Designing a nanobody against IS66 family transposase OrfD

An asparagine sat in the middle of this site, offering a polar amide among mostly hydrophobic helix residues. It belonged to our target, the IS66 family transposase OrfD from Oleiphilus messinensis. Every structure and outcome here was computed, and none was measured.

The target sequence: MADKKAYQEWKTKAEQVRQISSDKKLARWQKAHLAGKALMGIDLNGLQSKHRRKFLNTISQINRILANYQLDSFDDYQKISEDELSEIIRLLKALTPP

The starting nanobody: QVQLVESGGGLVQAGGSLRLSCAASGFPFEAANFAWYRQAPGKEREWVAAIYADDGSTKYADSVKGRFTISRDNAKNTVYLQMNSLKPEDTAVYYCYVIYLLPYWGQGTQVTVSA

Computed backbone of the complex, before any changes:
């Protein structure tokens, strides 16, 4: 069941991700951390099942990368390699509404 | 908000078994990776086991391989740690850990293995 509010929230969060990713004052680990935080709380139950599935598949790829690290807190994104941070950011930016 | 509630800890004799549970809420359970960590008195917290959402695969620390099994039940939003052949050195507070973009920790459950 589609919910227009859920897609509008996703659009807003995707714009936040884009702004964070372009902020030259942020280190790459900060970009990944803050962009990930911006996507928290989107009501995925309001999405069509195909969009929810695609969203969660991308999240699972990010979570697989994160699982290689012992992250205790949000600041521990500093432990992630620059190459993997770049991949995480790329995946977060790809999470855009249809 | 994310919540992780561990249960199932207790006192058990060496050679015995316990099953720990971690009831999770506040995020899409099926997309999250879970792990168990433990911390013995005076020691640093150590990783024990992990289960990954994308393929269901599991990993274990060498010290628990063959004795512990991590599993998940998506219908109940619960992760388990089956602990068999327990040893006194398994005595620790066990913590549920989840990552869904960000890491979250449970409050822990005490496991005590007596000789």
């Amino acid at each position: 069941m589609a919910d227009k509010k859920a897609y509008q929230e996703w659009k807003t969060k995707a714009e936040q991700v884009r702004q964070i990713s372009s902020d030259k004052k942020l280190a790459r680990w900060q970009k990944a951390h803050l962009a990930g935080k911006a996507l928290m709380g989107i009501d995925l139950n309001g999405l069509q099942s195909k969009h929810r599935r695609k969203f969660l598949n991308t999240i699972s790829q990010i979570n697989r990368i994160l699982a290689n690290y012992q992250l205790d807190s949000f600041d521990d994104y500093q432990k992630i390699s620059e190459d993997e941070l770049s991949e995480i950011i790329r995946l977060l930016k790809a999470l855009t509404p249809p | 908000q994310v919540q992780l509630v561990e249960s199932g800890g207790g006192l058990v004799q060496a050679g015995g078994s316990l099953r720990l549970s971690c009831a999770a809420s506040g995020f899409p359970f099926e997309a999250a990776n879970f792990a168990w960590y433990r911390q013995a008195p005076g020691k640093e917290r150590e990783w024990v086991a992990a289960i990954y959402a994308d393929d269901g695969s599991t990993k274990y620390a060498d010290s628990v391989k063959g004795r512990f099994t991590i599993s998940r039940d998506n219908a109940k939003n619960t992760v388990y740690l089956q602990m068999n052949s327990l040893k006194p050195e398994d005595t620790a507070v066990y913590y549920c850990y989840v990552i869904y973009l960000l890491p979250y920790w449970g409050q822990g459950t005490q496991v005590t293995v007596s000789a």

We number each chain sequentially, without an antibody scheme, which makes that asparagine the target's N63. It hydrogen-bonded to the backbone of the nanobody's A31 and L101. The nanobody's CDR3 covered a hydrophobic patch around target M40 and I59 and reached the target loop from L71 to F74. CDR1 lay against target L44 and L56, while CDR2 formed salt bridges with target R64.

All mutations were in the nanobody. Each design was built on, and compared with, the best one so far, which we call the template.

1. A to M at position 32, with L to F at position 101, ranked worse than the starting template. Position 32 in CDR1 only grazed the target either way. In CDR3, the phenylalanine kept most of the leucine's hydrophobic partners but traded target I62 for F74 and lost its backbone hydrogen bond to N63. Hydrogen bonds changed elsewhere too, so the added bulk may have disturbed the fit.

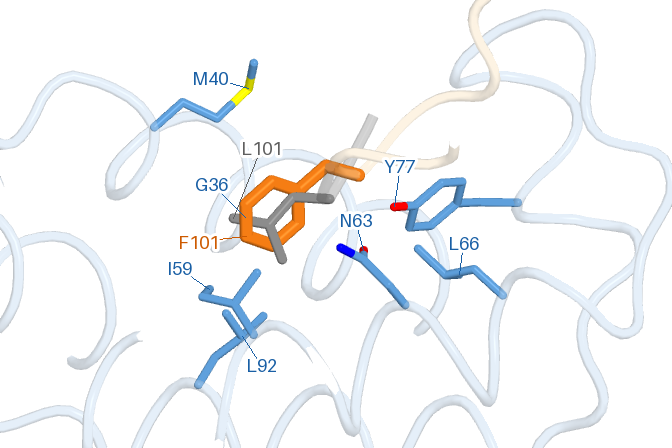
L to F at position 101 near target M40, I59 and N63, with the old side chain gray, the new one orange and target residues blue. These views use one predicted model apiece and draw its polar contacts as dashes; the text counts only contacts that most of the models share.

2. I to L at position 99, with L to G at position 102, came out ahead in the prediction and became the template. Position 99 kept target L66 and exchanged L71 for A67. Position 102 gave up its contact with target K37 and gained a backbone hydrogen bond to Y77. Glycine may have let the CDR3 backbone approach more closely, though neither mutation was tested alone.

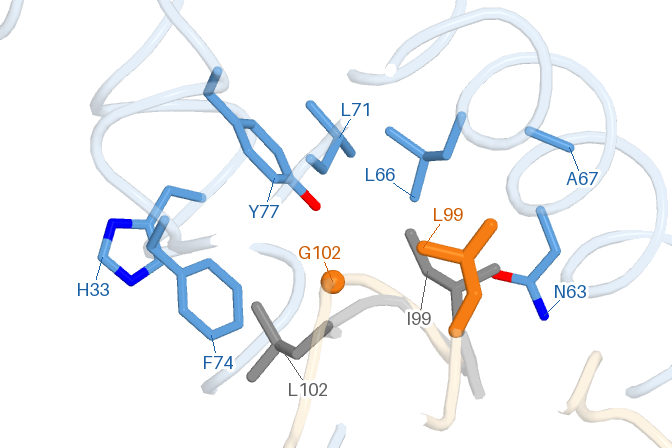
I to L at position 99 and L to G at position 102, with target L66, A67 and Y77.

3. A to Y at position 31, with D to G at position 55, ranked better, and both were carried forward. The alanine had offered a backbone hydrogen bond to target N63, whereas the tyrosine rested against L56, plausibly burying more hydrophobic surface. Position 55 in CDR2 had no stable contact in either design, although neighbouring D54 lost its salt bridge to target R64. The gain belonged to the pair.

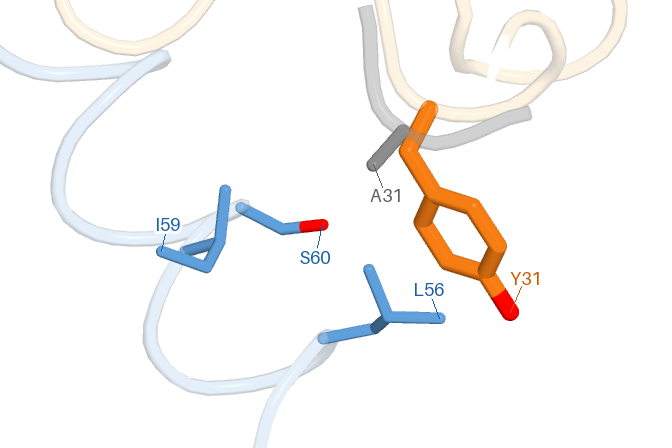
A to Y at position 31, beside target L56, I59 and S60.

4. Y to F at position 31, with Y to M at position 100, fell far behind. Position 31 still touched target L56, and position 100 still touched M40 and I59, so the contacts did not explain the drop. Two hydroxyls and an aromatic ring were gone, and any of them might have mattered.

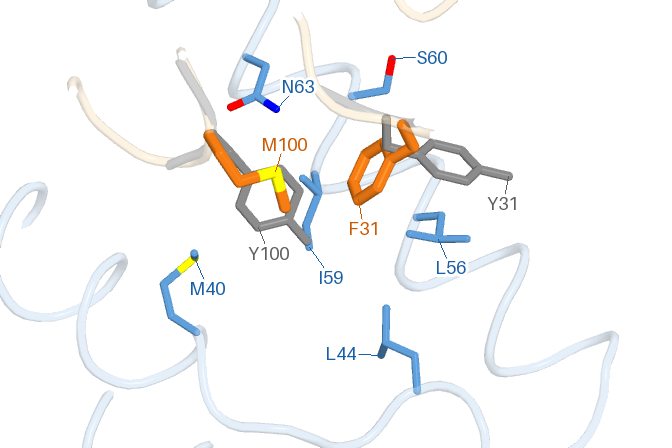
Y to F at position 31 and Y to M at position 100, with target M40, L56 and I59.

5. L to F at position 99, with Y to L at position 104, ranked far worse. In the template, L99 lay against target L66 and A67, and Y104 against target F74. The mutant could not be placed reliably, leaving no new contacts to read. Crowding at 99 and a lost aromatic pairing at 104 were both possible.

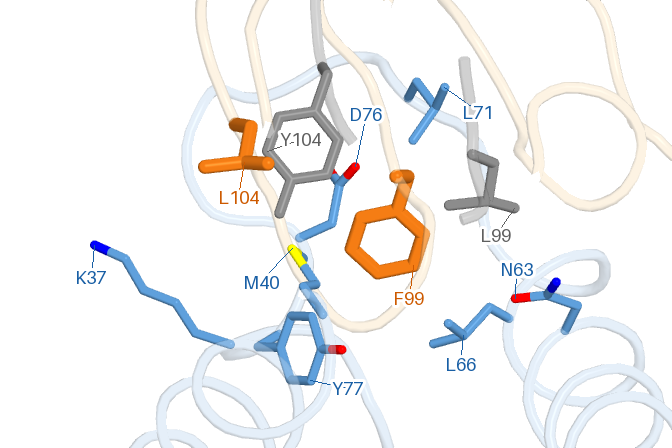
L to F at position 99 and Y to L at position 104, with target M40, L66 and L71.

6. Y to F at position 31, with G to D at position 102, came out far behind. The phenylalanine kept target L56 and added a backbone hydrogen bond to N63. The aspartate gained a hydrogen bond to target H33 and a salt bridge to K37, but the backbone bond to Y77 disappeared, as did nanobody Y104's contact with target F74. The new polar contacts apparently did not repay the losses.

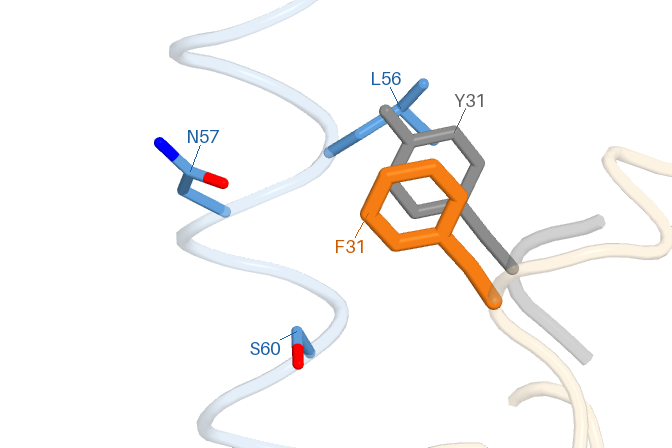
Y to F at position 31, near target L56, N57 and S60.

7. Y to A at position 31, with G to L at position 102, restored two starting residues and ranked far worse. The alanine exchanged contact with target L56 for a backbone bond to N63. The leucine reached target H33 and K37 but lost the bond to Y77. Both replacements of the glycine had now broken that bond, suggesting that a side chain interfered with it.

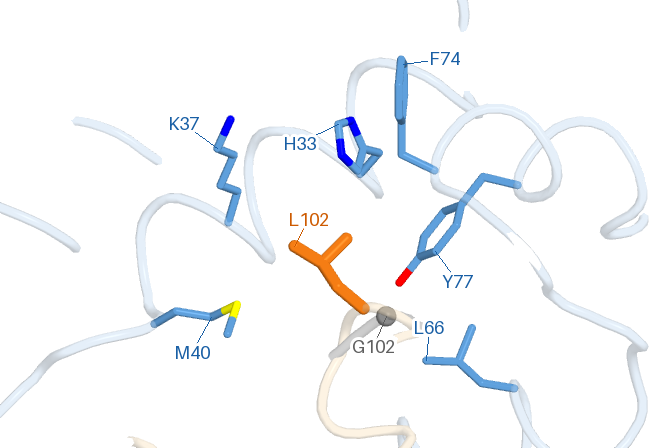
G to L at position 102, with target H33, K37 and Y77.

8. P to L at position 103, on its own, put the design far behind. The leucine met the same target loop residues as the proline, L71 through F74, but neighbouring Y104 lost its hold on target F74. Proline restricts the backbone, so we can infer that it helped shape CDR3 to this loop.

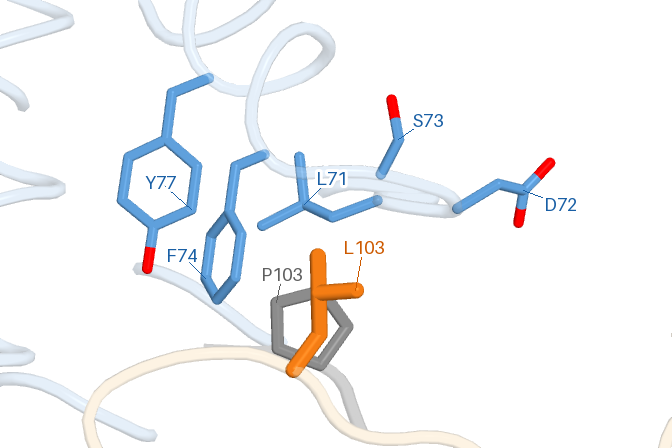
P to L at position 103, against target L71, D72, S73 and F74.

9. Y to P at position 31 ranked worse. The proline kept target L56, added I59 and S60, and made a backbone hydrogen bond to N63. Those extra contacts did not account for the result. Perhaps the rigid ring strained CDR1, or covered target L56 less well than tyrosine had.

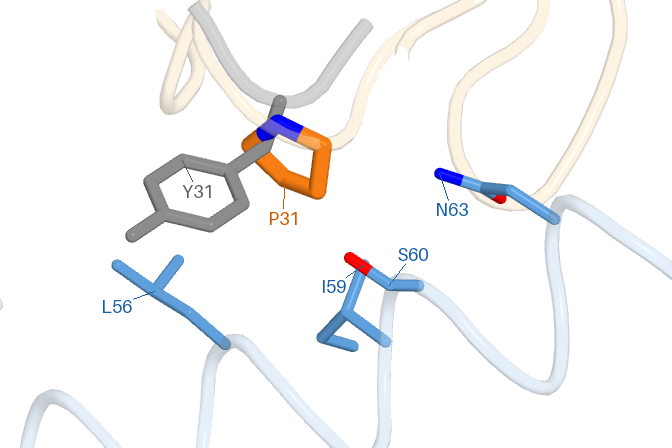
Y to P at position 31, with target L56, I59, S60 and N63.

10. N to L at position 33, with L to I at position 99, came out about level, and the template stayed. Position 33 in CDR1 only brushed target A67 in either form. The isoleucine kept target L66 and A67 and added N63, so this spot seemed to accept either aliphatic isomer.

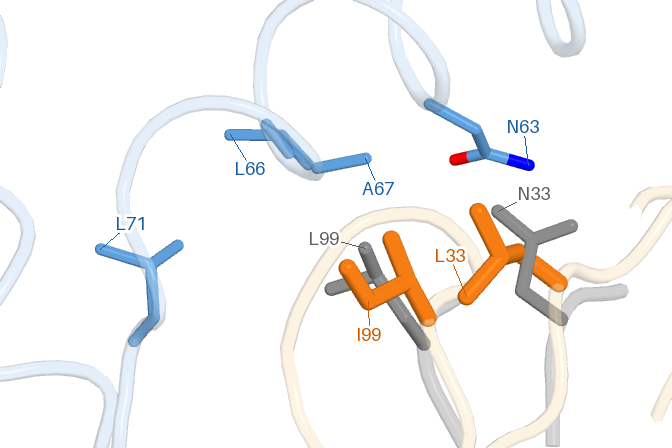
N to L at position 33 and L to I at position 99, near target N63, L66 and A67.

11. With Y to V at position 31 and P to D at position 103, the design ranked far worse. The valine touched target I59 in place of L56. The aspartate left the target loop for H33 and K37, and the whole nanobody shifted, losing the hydrogen bonds from its Y97 to target L71 and its L101 to target N63. A charge probably suited the proline's snug site poorly.

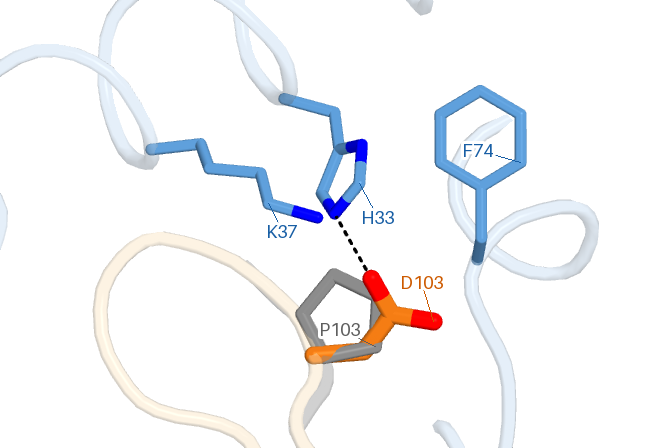
P to D at position 103, with target H33, K37 and F74 and the old binder laid onto the new pose.

12. F to Y at position 27 came out behind in the prediction. This CDR1 phenylalanine had only skimmed target M40, and the tyrosine made no lasting contact. So small an interface change explained little, although the added hydroxyl might have unsettled the packing of CDR1 itself.

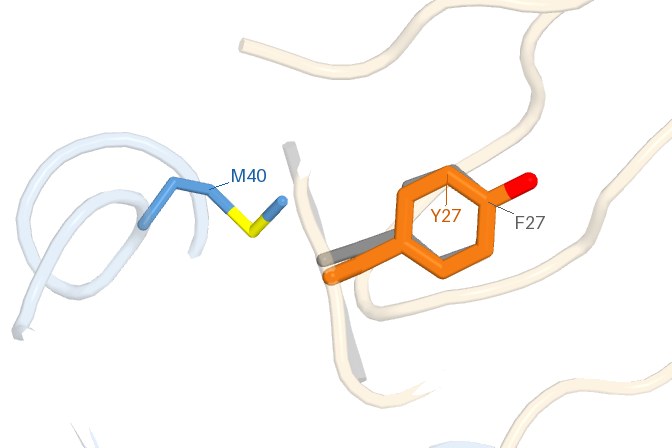
F to Y at position 27, near target M40.

13. A to G at position 32 ranked better and became the template. Neither residue held a steady contact with the target, so the benefit was presumably indirect. Glycine allows backbone angles that alanine disfavors, which may have helped CDR1 settle.

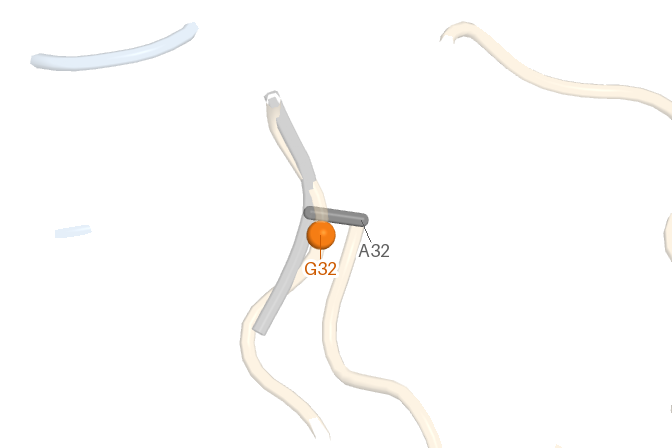
A to G at position 32, with no target residue close enough to draw.

14. Y to T at position 100, with P to Y at position 103, finished far behind the new template. The original tyrosine had covered target M40 and I59, and the proline had fitted the target loop. No trustworthy arrangement emerged for the mutant. Threonine may have been too short for one site, or tyrosine too bulky for the other.

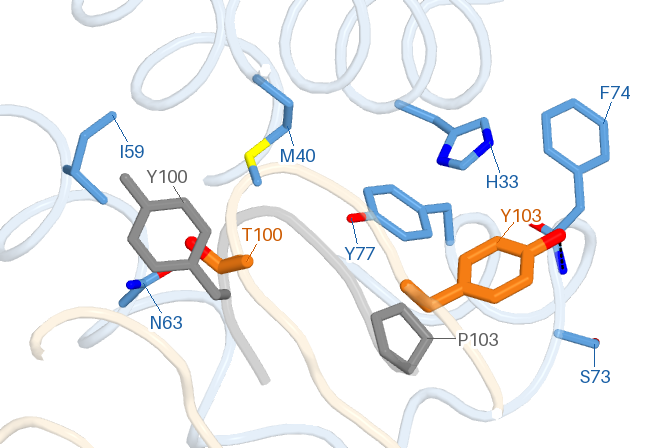
Y to T at position 100 and P to Y at position 103, with target M40, I59 and F74.

15. Y to L at position 31, with Y to L at position 97, ranked far worse. In this template, Y31 touched target L56 and made a backbone bond to N63, while Y97 in CDR3 hydrogen-bonded to the backbone of target L71. The mutant's placement was too uncertain to interpret, but a leucine side chain could not have supplied the latter bond.

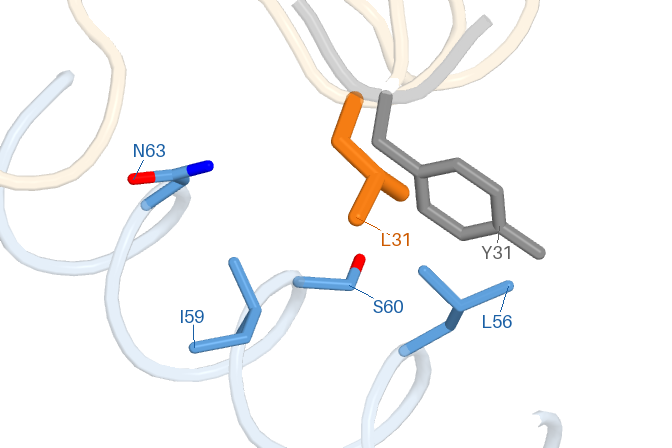
Y to L at position 31, beside target L56, I59, S60 and N63.

16. P to L at position 103, with Y to L at position 104, came out far behind. Both original residues had engaged the target loop, sharing F74, and the prediction found no dependable pose without them. The proline mutation had already been costly alone in design 8, so we could not tell what the second leucine added.

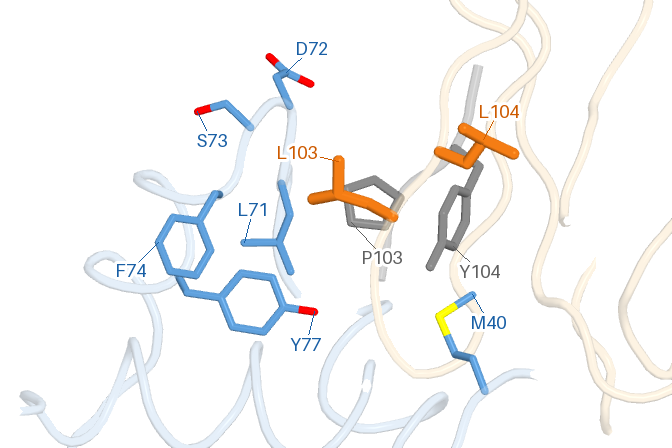
P to L at position 103 and Y to L at position 104, with target L71 through F74.

17. A design with Y to F at position 97 and Y to K at position 100 ranked far worse. Its new contacts could not be assigned with confidence. Chemically, it removed the hydroxyl that had bonded to target L71 and put a charge where a ring had covered hydrophobic M40 and I59. Either change could have been responsible.

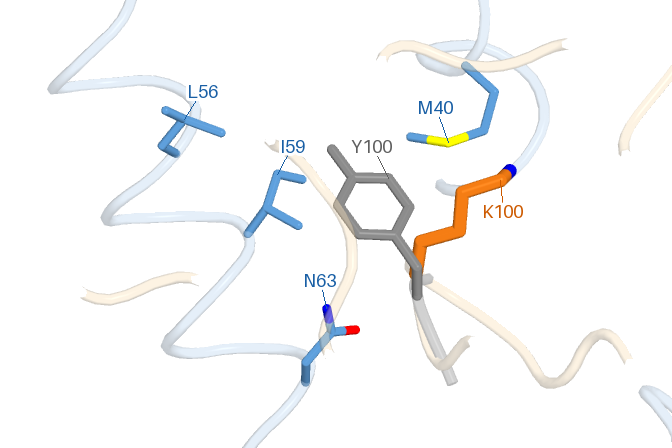
Y to K at position 100, near target M40, L56, I59 and N63.

18. Y to N at position 31, with Y to F at position 97, fell far behind. The asparagine preserved the contacts with target L56 and N63 and added a hydrogen bond to S60. The phenylalanine lost the bond to target L71 and scarcely reached that residue. This pointed toward the hydroxyl of nanobody Y97, though no design isolated it.

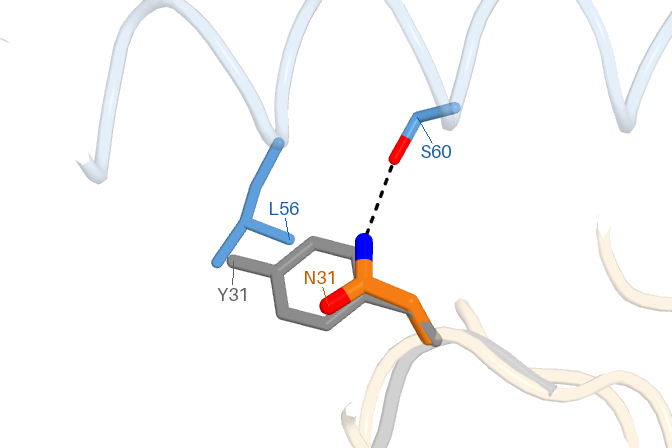
Y to N at position 31, with target L56 and S60.

Design 13 was the best overall and ranked far better than the start, with a confidently predicted interface. It carried A to Y at position 31, A to G at position 32, D to G at position 55, I to L at position 99 and L to G at position 102.

The final sequence: QVQLVESGGGLVQAGGSLRLSCAASGFPFEYGNFAWYRQAPGKEREWVAAIYADGGSTKYADSVKGRFTISRDNAKNTVYLQMNSLKPEDTAVYYCYVLYLGPYWGQGTQVTVSA

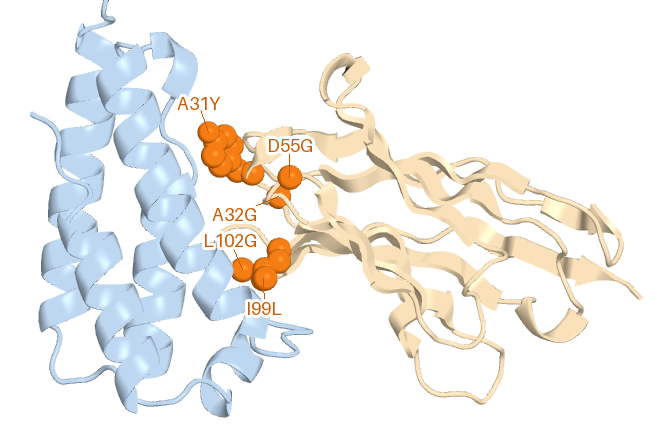
The whole final complex, with the target pale blue, the nanobody pale orange and side chains that differ from the start as orange spheres.

So what did this target want? The predictions favored a hydrophobic CDR3 positioned by hydrogen bonds involving the backbone. That meant leucine or isoleucine at 99 against target L66 and A67, tyrosine at 100 and leucine at 101 over target M40 and I59, and the backbone of 101 bonded to our central asparagine, N63. Glycine at 102 offered its backbone to target Y77. Along the target loop, the favored residues were tyrosine at 97 for its hydroxyl, proline at 103 and tyrosine at 104, with the unmutated framework W105 holding target D72.

In CDR1, the predictions favored tyrosine at 31 against target L56 and glycine at 32, while the untested P28 covered target L44 and L56. The CDR2 salt bridges appeared dispensable.

The clearest things to avoid, from single mutations, were leucine at 103, proline at 31 and tyrosine at 27. Paired mutations argued more tentatively against charges at 100, 102 or 103, phenylalanine at 99 or 101, a side chain at 102, and losing the tyrosine at 97, 100 or 104. Several designs gained contacts and still ranked worse, so the predictions seemed to favor preserving the fit of CDR3 over reaching for new partners.